The target was an archaeal 4a-hydroxytetrahydrobiopterin dehydratase. Its binding site consisted of an exposed strand edge, the helix lying alongside it and the adjoining loops, and the binder was a 90-residue minibinder. Nothing here was measured: all structures and binding effects were computational predictions.

Target sequence: MMILTFGADFLSWKVIDEHHLEKNFSFEDFITALDFVNKAGQVCEEQDHHAEFILSWGSVIVKTWSHDVNSITERDYRLAEGIDGVYSNGPQR

Starting binder sequence: DNNRERKVEIIPDAANKRLTIKMFVADDKGKFVQFGVITVQFLPDGDGIVTLRQTDGPADKGNEKVVRSVLDQIAKMLEARKAAYLAAQQ

Backbone model:
């Protein structure tokens, strides 16, 4: 049985201060970054879990943590996976 | 849900070159409760940084529509601001 581990996905997501997962996504301009945020926001709605998005020209920094425990939970790892999926399927390069 | 009333509060801060947009939805008693906030930090070179935060909760397409509308308007404003900056450099 092949076990898909969280380690492969987490090599690009960093654990910050044992508080949140963080990843920087790259884009050509602000409009393509915004399109990513809109699609990632739909994933947040589907999972009932919202990340913080920081948009700048050609970049989106995504931070996710679970506010009820003020730390990282399985919900954050699941959200990170869903958001990586948006990036992989979108026109971001 | 989509039928509940929503509003935004726009708070400009010229001294810090920042714009804050608080987003609200009415609860069952008609009291507005904040569900999210968007901030825009204007930068010297015509760029901007936009931060979006929302409270967790069941999916709400009405709140989604407000967020998308606000972000779209901000994107248009920042694109126009960047274009004006670049034009002035020539």
């Amino acid at each position: 049985m092949m076990i898909l581990t969280f380690g492969a996905d987490f090599l690009s997501w960093k654990v910050i201060d044992e508080h949140h997962l963080e990843k920087n996504f790259s884009f050509e301009d602000f409009i393509t970054a915004l399109d990513f945020v809109n699609k990632a926001g739909q994933v947040c709605e589907e999972q009932d879990h919202h990340a913080e998005f920081i948009l700048s020209w050609g970049s989106v920094i995504v931070k996710t943590w679970s506010h009820d425990v003020n730390s990282i939970t399985e919900r954050d790892y699941r959200l990170a996976e869903g958001i990586d999926g948006v990036y992989s399927n979108g026109p971001q390069r | 849900d989509n039928n509940r009333e929503r509003k935004v509060e726009i708070i400009p801060d010229a001294a810090n070159k920042r714009l804050t947009i608080k987003m609200f939805v009415a609860d069952d008693k008609g009291k507005f409760v904040q569900f999210g906030v968007i901030t825009v930090q204007f930068l010297p070179d015509g760029d901007g940084i936009v931060t979006l935060r929302q409270t967790d909760g069941p999916a709400d397409k009405g709140n989604e529509k407000v967020v998308r509308s606000v972000l779209d308007q901000i994107a248009k404003m920042l694109e126009a601001r960047k274009a004006a900056y670049l034009a002035a450099q020539q």

In the starting model, the binder's fourth strand paired with the target's strand through backbone hydrogen bonds, V50 to target L55 and L52 to target F53. Binder T51 and R53 rested against target E52, while Q54 and D56 met the target loop carrying H49 and H50. The binder's helix covered the target's helix, placing E64 by target E45, L71 on target L34, and A75 and L78 on target F30. Each design was compared with the best one up to that point, the template.

V to E at position 50 seemed to hurt predicted binding badly. The valine had lain against target F30 and L55, and with glutamate the binder could no longer be placed with confidence. The likely cause was the cost of burying a carboxylate among hydrophobic side chains.

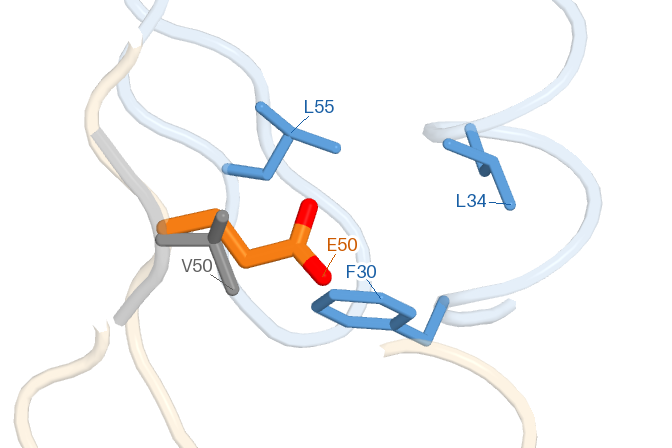
V to E at position 50, overlaid on the earlier pose, with the old side chain in gray, the new one in orange and target F30, L34 and L55 in blue. Dashes in these pictures mark polar contacts in a single prediction; the text counts only contacts that most of the models share.

The modelled interaction suffered severely with A to R at position 75. The alanine's methyl group had sat against target F30, and the arginine variant gave no reliable complex. Where helices approach this closely, there was probably no room for a long, charged side chain.

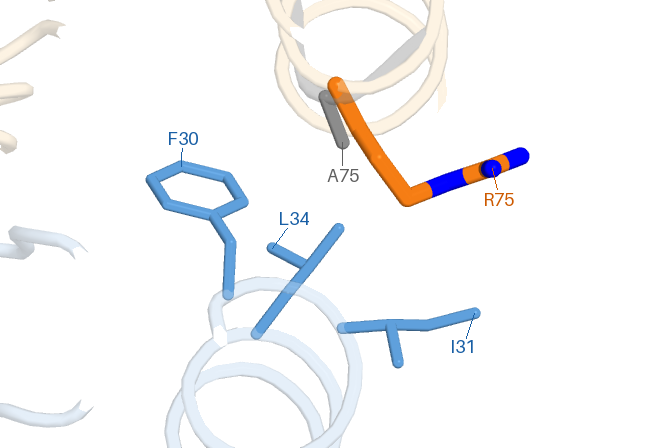
A to R at position 75, with target F30, I31 and L34.

G to N at position 57 was flagged in the predictions as probably tighter than the template. The glycine had only grazed target D48, and the asparagine did little more, brushing D48 and H50. Elsewhere, binder R53 gained a salt bridge to target E52. Replacing a flexible glycine may have steadied the loop and the strand leading into it, since the direct contacts explained little. This design became the template.

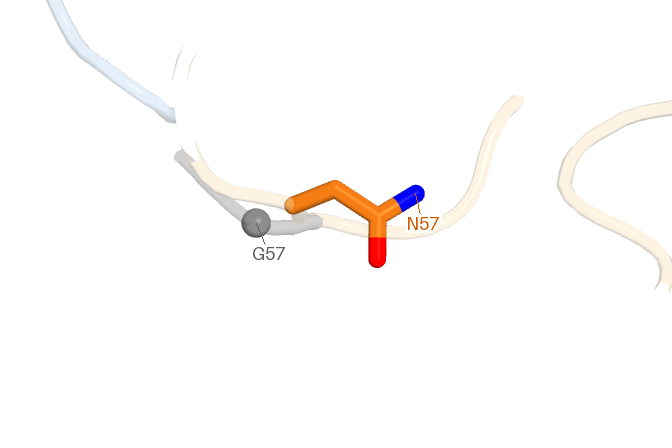
G to N at position 57, with no target residue near enough to be drawn.

With V to Y at position 50, what we saw was much looser predicted binding. In this template the valine touched target F30 and made its backbone bond to target L55, whereas tyrosine left the binder without a dependable placement. An aromatic ring can be a good neighbour for phenylalanine, but this one was presumably too bulky to fit while the strands stayed paired.

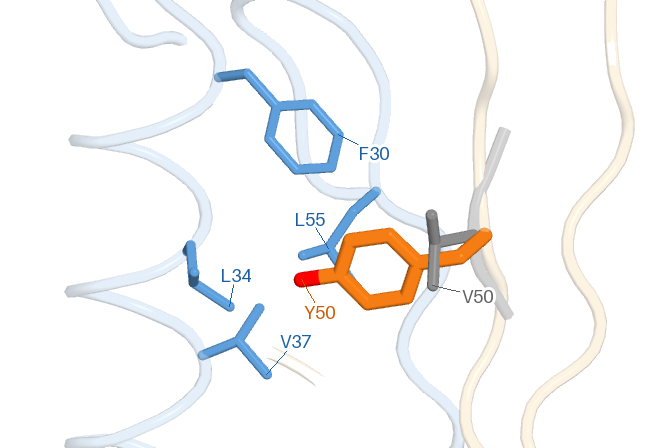
V to Y at position 50, overlaid on the earlier pose, with target F30, L34, V37 and L55.

Once L to I at position 52 was introduced, the computed interaction strengthened greatly. Both isomers packed against target F53 and hydrogen-bonded to its backbone. Binder V50 regained its packing with target L55, while binder R68 lost a contact with target N38. Isoleucine branches at the beta carbon, which favors an extended backbone, so it may have held the strand in better shape for pairing while remaining fully hydrophobic. I52 joined N57 in the template.

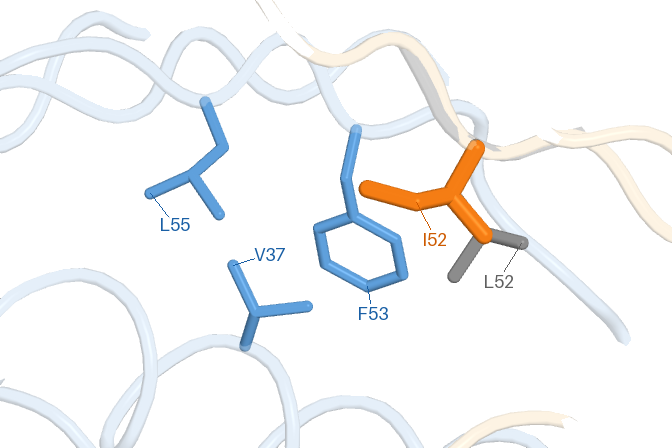
L to I at position 52, with target V37, F53 and L55.

V to N at position 50 appeared to do serious harm to predicted binding. Asparagine kept neither the valine's packing with target F30 and L55 nor its backbone bond to L55. The binder shifted, and the backbone of its D60 lost a hydrogen bond to target E45. Since asparagine is neutral and fairly small, polarity or its weak preference for strands seemed enough to upset this position.

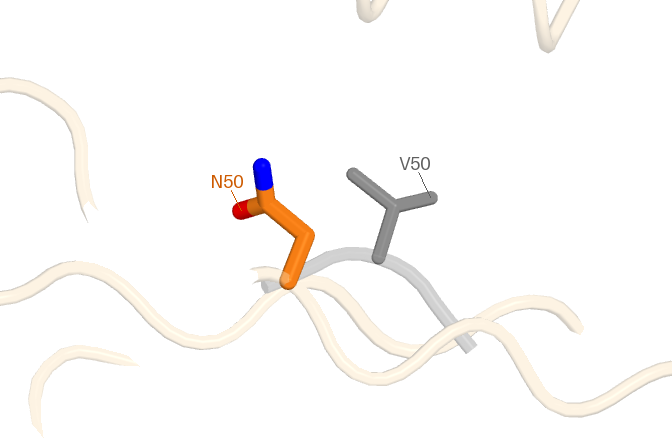
V to N at position 50, with the old binder overlaid on the new pose and no target residue near enough to be drawn.

The predicted interaction suffered with R to E at position 53. Glutamate still lay against target E52, but the arginine's salt bridge gave way to a close approach of negative charges. That exchange of attraction for repulsion probably accounted for the loss.

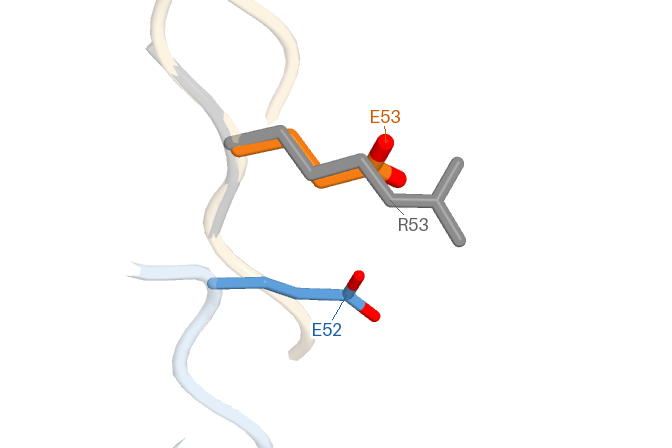
R to E at position 53, with target E52.

R to G at position 53 was predicted to be far looser than the template. Both the salt bridge and the packing against target E52 disappeared. The penalty was larger than for charge reversal, which suggested that the body of the side chain mattered too, either by covering E52 or by keeping the strand less flexible than glycine would.

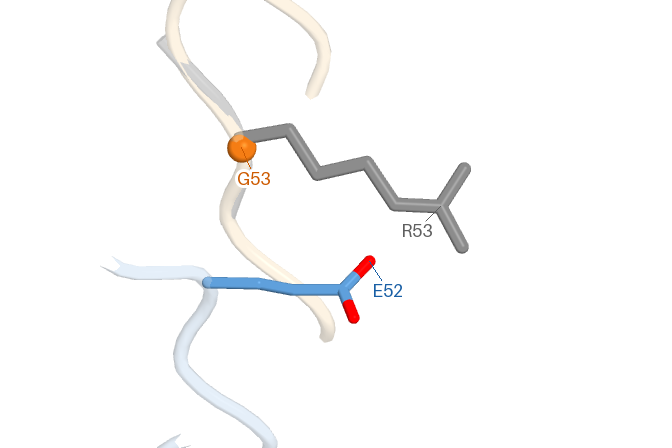
R to G at position 53, with target E52.

Introducing L to M at position 71 gave looser predicted binding. Both side chains rested on target L34, so the contacts did not explain the difference. Leucine's compact, branched shape may simply have fitted between the helices better than the more flexible methionine.

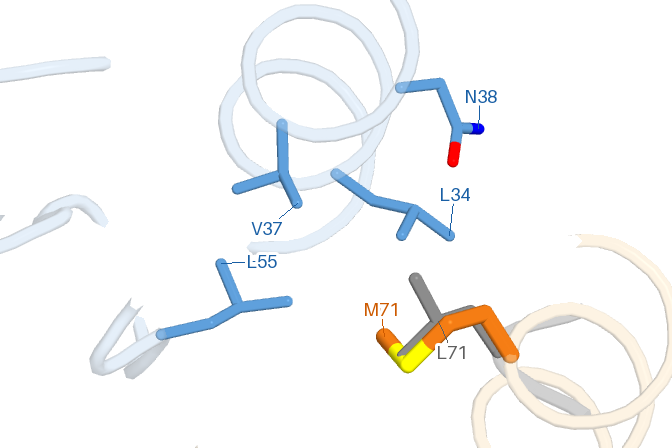
L to M at position 71, with target L34, V37, N38 and L55.

Once Q to H at position 54 was made, the modelled interaction weakened sharply. Histidine lay against target H50 just as glutamine had, leaving no obvious cause. One possibility was that a rigid ring could not adapt to the target loop as a slender amide could.

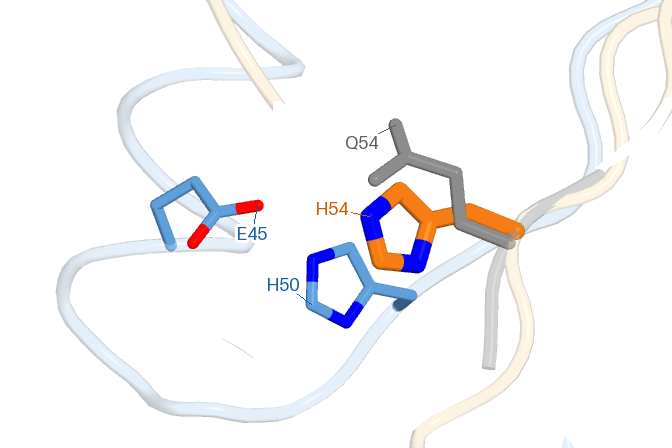
Q to H at position 54, with target E45 and H50.

I to M at position 52 seemed very damaging to predicted binding. Methionine retained the backbone bond and packing with target F53, but binder V50 lost its packing with target L55, and binder E64 came close to the like charge of target E45. These changes suggested that an unbranched side chain seated the binder less well, even though it was hydrophobic.

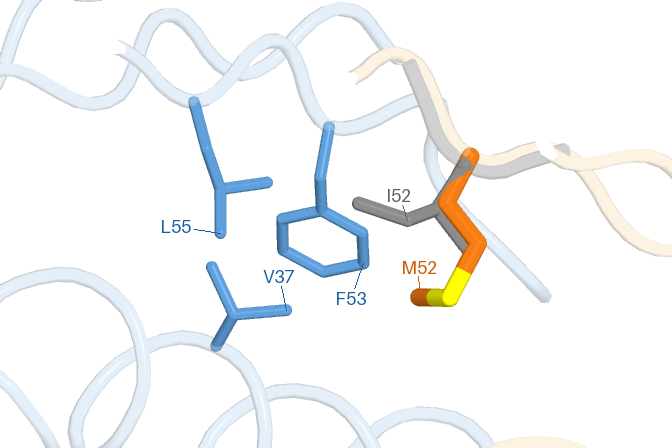
I to M at position 52, with target V37, F53 and L55.

With I to T at position 52, the computed interaction suffered heavily. Threonine kept the backbone bond to target F53 but no longer packed against that residue. Again binder V50 lost its packing with target L55, and binder E64 approached target E45. Threonine is beta-branched too, so branching alone was apparently insufficient without isoleucine's nonpolar bulk.

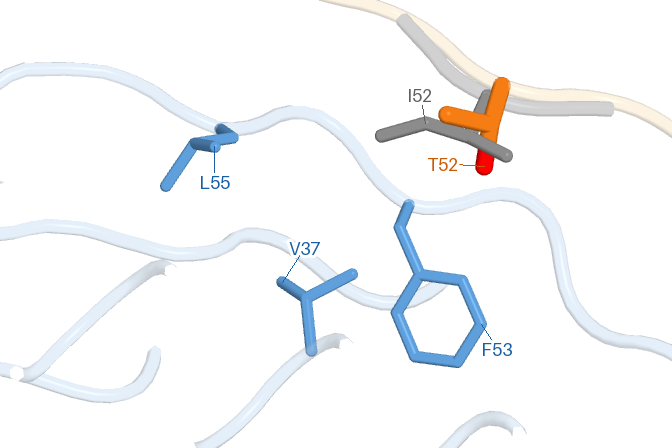
I to T at position 52, with target V37, F53 and L55.

E to Q at position 64 came out of the calculation as probably tighter than the template. The glutamate had only skimmed target Q42 and E45, whereas glutamine settled against target G41, and binder R68 recovered its contact with target N38. Removing a negative charge near E45 plausibly let the helices sit together more comfortably. Q64 was carried forward with I52 and N57.

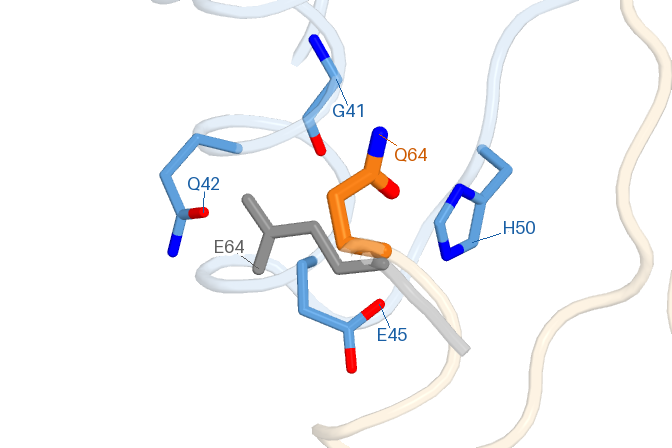
E to Q at position 64, with target G41, Q42, E45 and H50.

With D to G at position 56, we saw far looser binding in the prediction. The aspartate had packed against target H49 and hydrogen-bonded both to it and to the backbone of target H50. Without that side chain, the binder's position became uncertain. D56 probably anchored this end of the interface, although added loop flexibility could also have contributed.

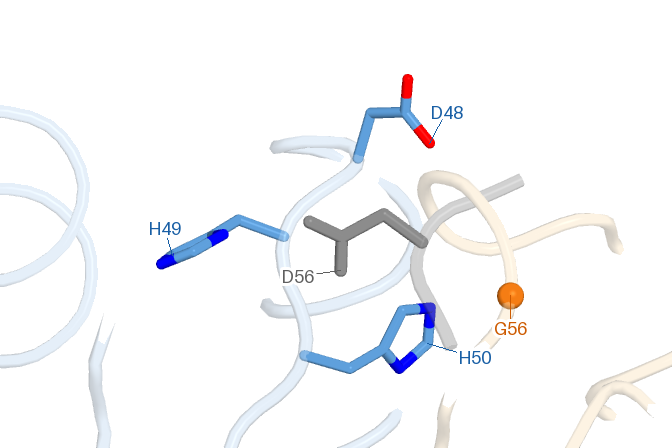
D to G at position 56, overlaid on the earlier pose, with target D48, H49 and H50.

After D to N at position 47, the predicted interaction persisted essentially unaltered. Either residue made only glancing contact with target W57, so the charge at this peripheral position seemed to matter little. The template kept D47.

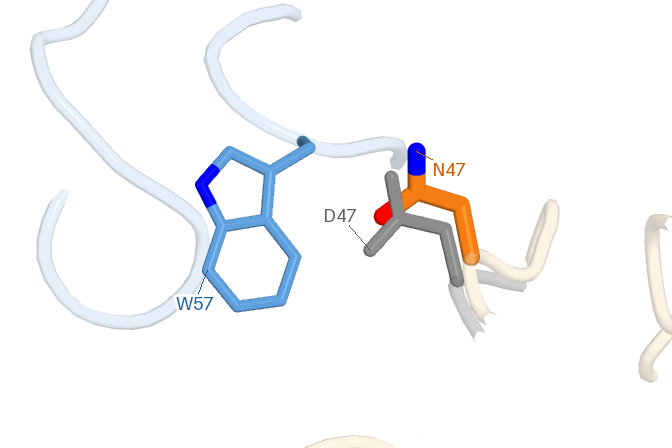
D to N at position 47, with target W57.

Q to W at position 64 seemed not to matter for predicted binding. Where glutamine had rested on target G41, tryptophan spread across target V37, N38, G41, E45 and F53, with a hydrogen bond to N38 and a backbone hydrogen bond to E45. Binder D60 gained a hydrogen bond to target H50 but also came near the like charge of target D48. That repulsion, or the cost of accommodating the ring, may have offset the broader contact. The template kept Q64.

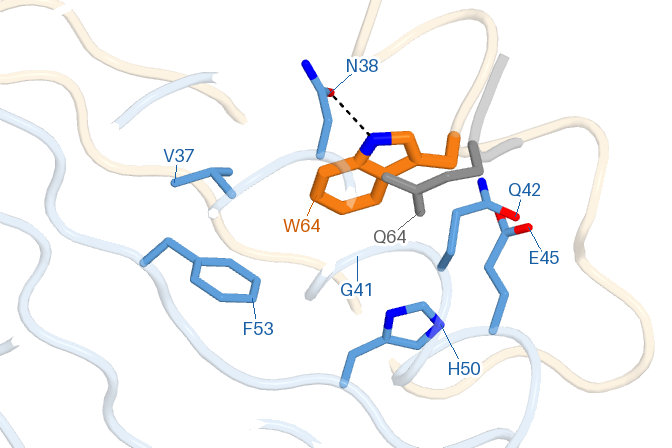
Q to W at position 64, with target V37, N38, G41, Q42, E45, H50 and F53.

For L to Y at position 71, the modelled interaction suffered greatly. Leucine had fitted against target L34, and with tyrosine no convincing arrangement of the complex emerged. Together with the methionine result, this pointed to a snug hydrophobic space, sensitive to shape and ill suited to a large ring with a polar tip.

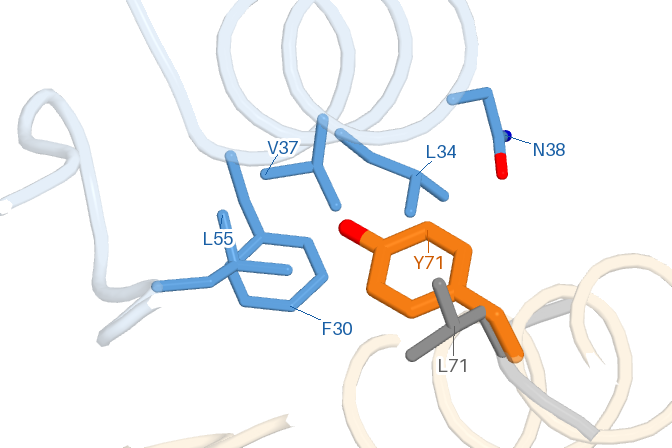
L to Y at position 71, overlaid on the earlier pose, with target F30, L34, V37, N38 and L55.

V to A at position 50 was probably indistinguishable from the template in predicted binding. Alanine gave up the contact with target F30 but kept both the packing and the backbone bond with target L55. The position therefore seemed to need a small, nonpolar residue more than it needed valine's reach to F30. The template kept V50.

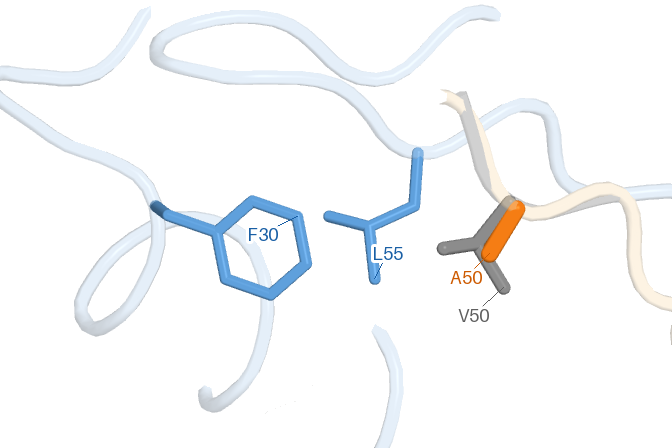
V to A at position 50, with target F30 and L55.

The best design overall combined three substitutions: L to I at position 52, G to N at position 57 and E to Q at position 64. It was predicted to bind far better than the starting design, and its interface was modelled with confidence.

Final binder sequence: DNNRERKVEIIPDAANKRLTIKMFVADDKGKFVQFGVITVQFLPDGDGIVTIRQTDNPADKGNQKVVRSVLDQIAKMLEARKAAYLAAQQ

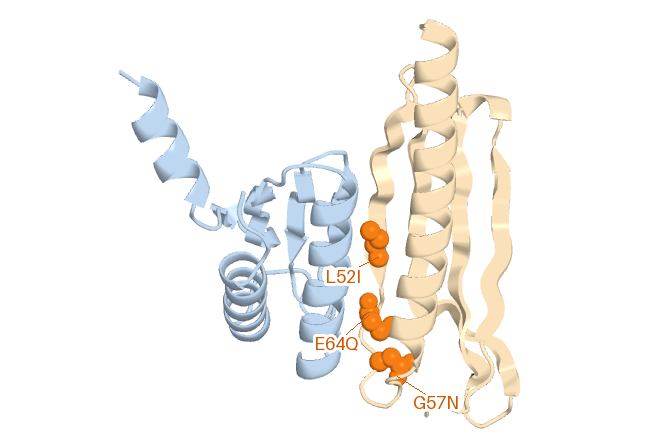
The whole final complex, with the target in pale blue, the binder in pale orange and the substituted side chains I52, N57 and Q64 as orange spheres.

Taken together, the predictions favored a binder that paired a strand with target F53 and L55 and backed it with closely fitted hydrophobic side chains. That meant a small, nonpolar valine or alanine at binder position 50, and isoleucine, both branched and hydrophobic, at 52. On the binder's helix, they favored leucine at 71 against target L34 and alanine at 75 against target F30. The polar side of the site was best served by binder R53 opposite target E52, Q54 against target H50, and D56 bonded to the target's histidine loop, with asparagine preferred to glycine at 57. At position 64, a neutral residue did better than glutamate, and extra bulk brought no further gain.

The predictions disfavored charged, polar or oversized side chains in the hydrophobic patch around target F30, L34 and L55, as well as methionine in place of the branched residues at 52 and 71. They also argued against acidic side chains facing target E45 or E52, threonine at binder position 52, histidine at 54, and glycine at 53 or 56.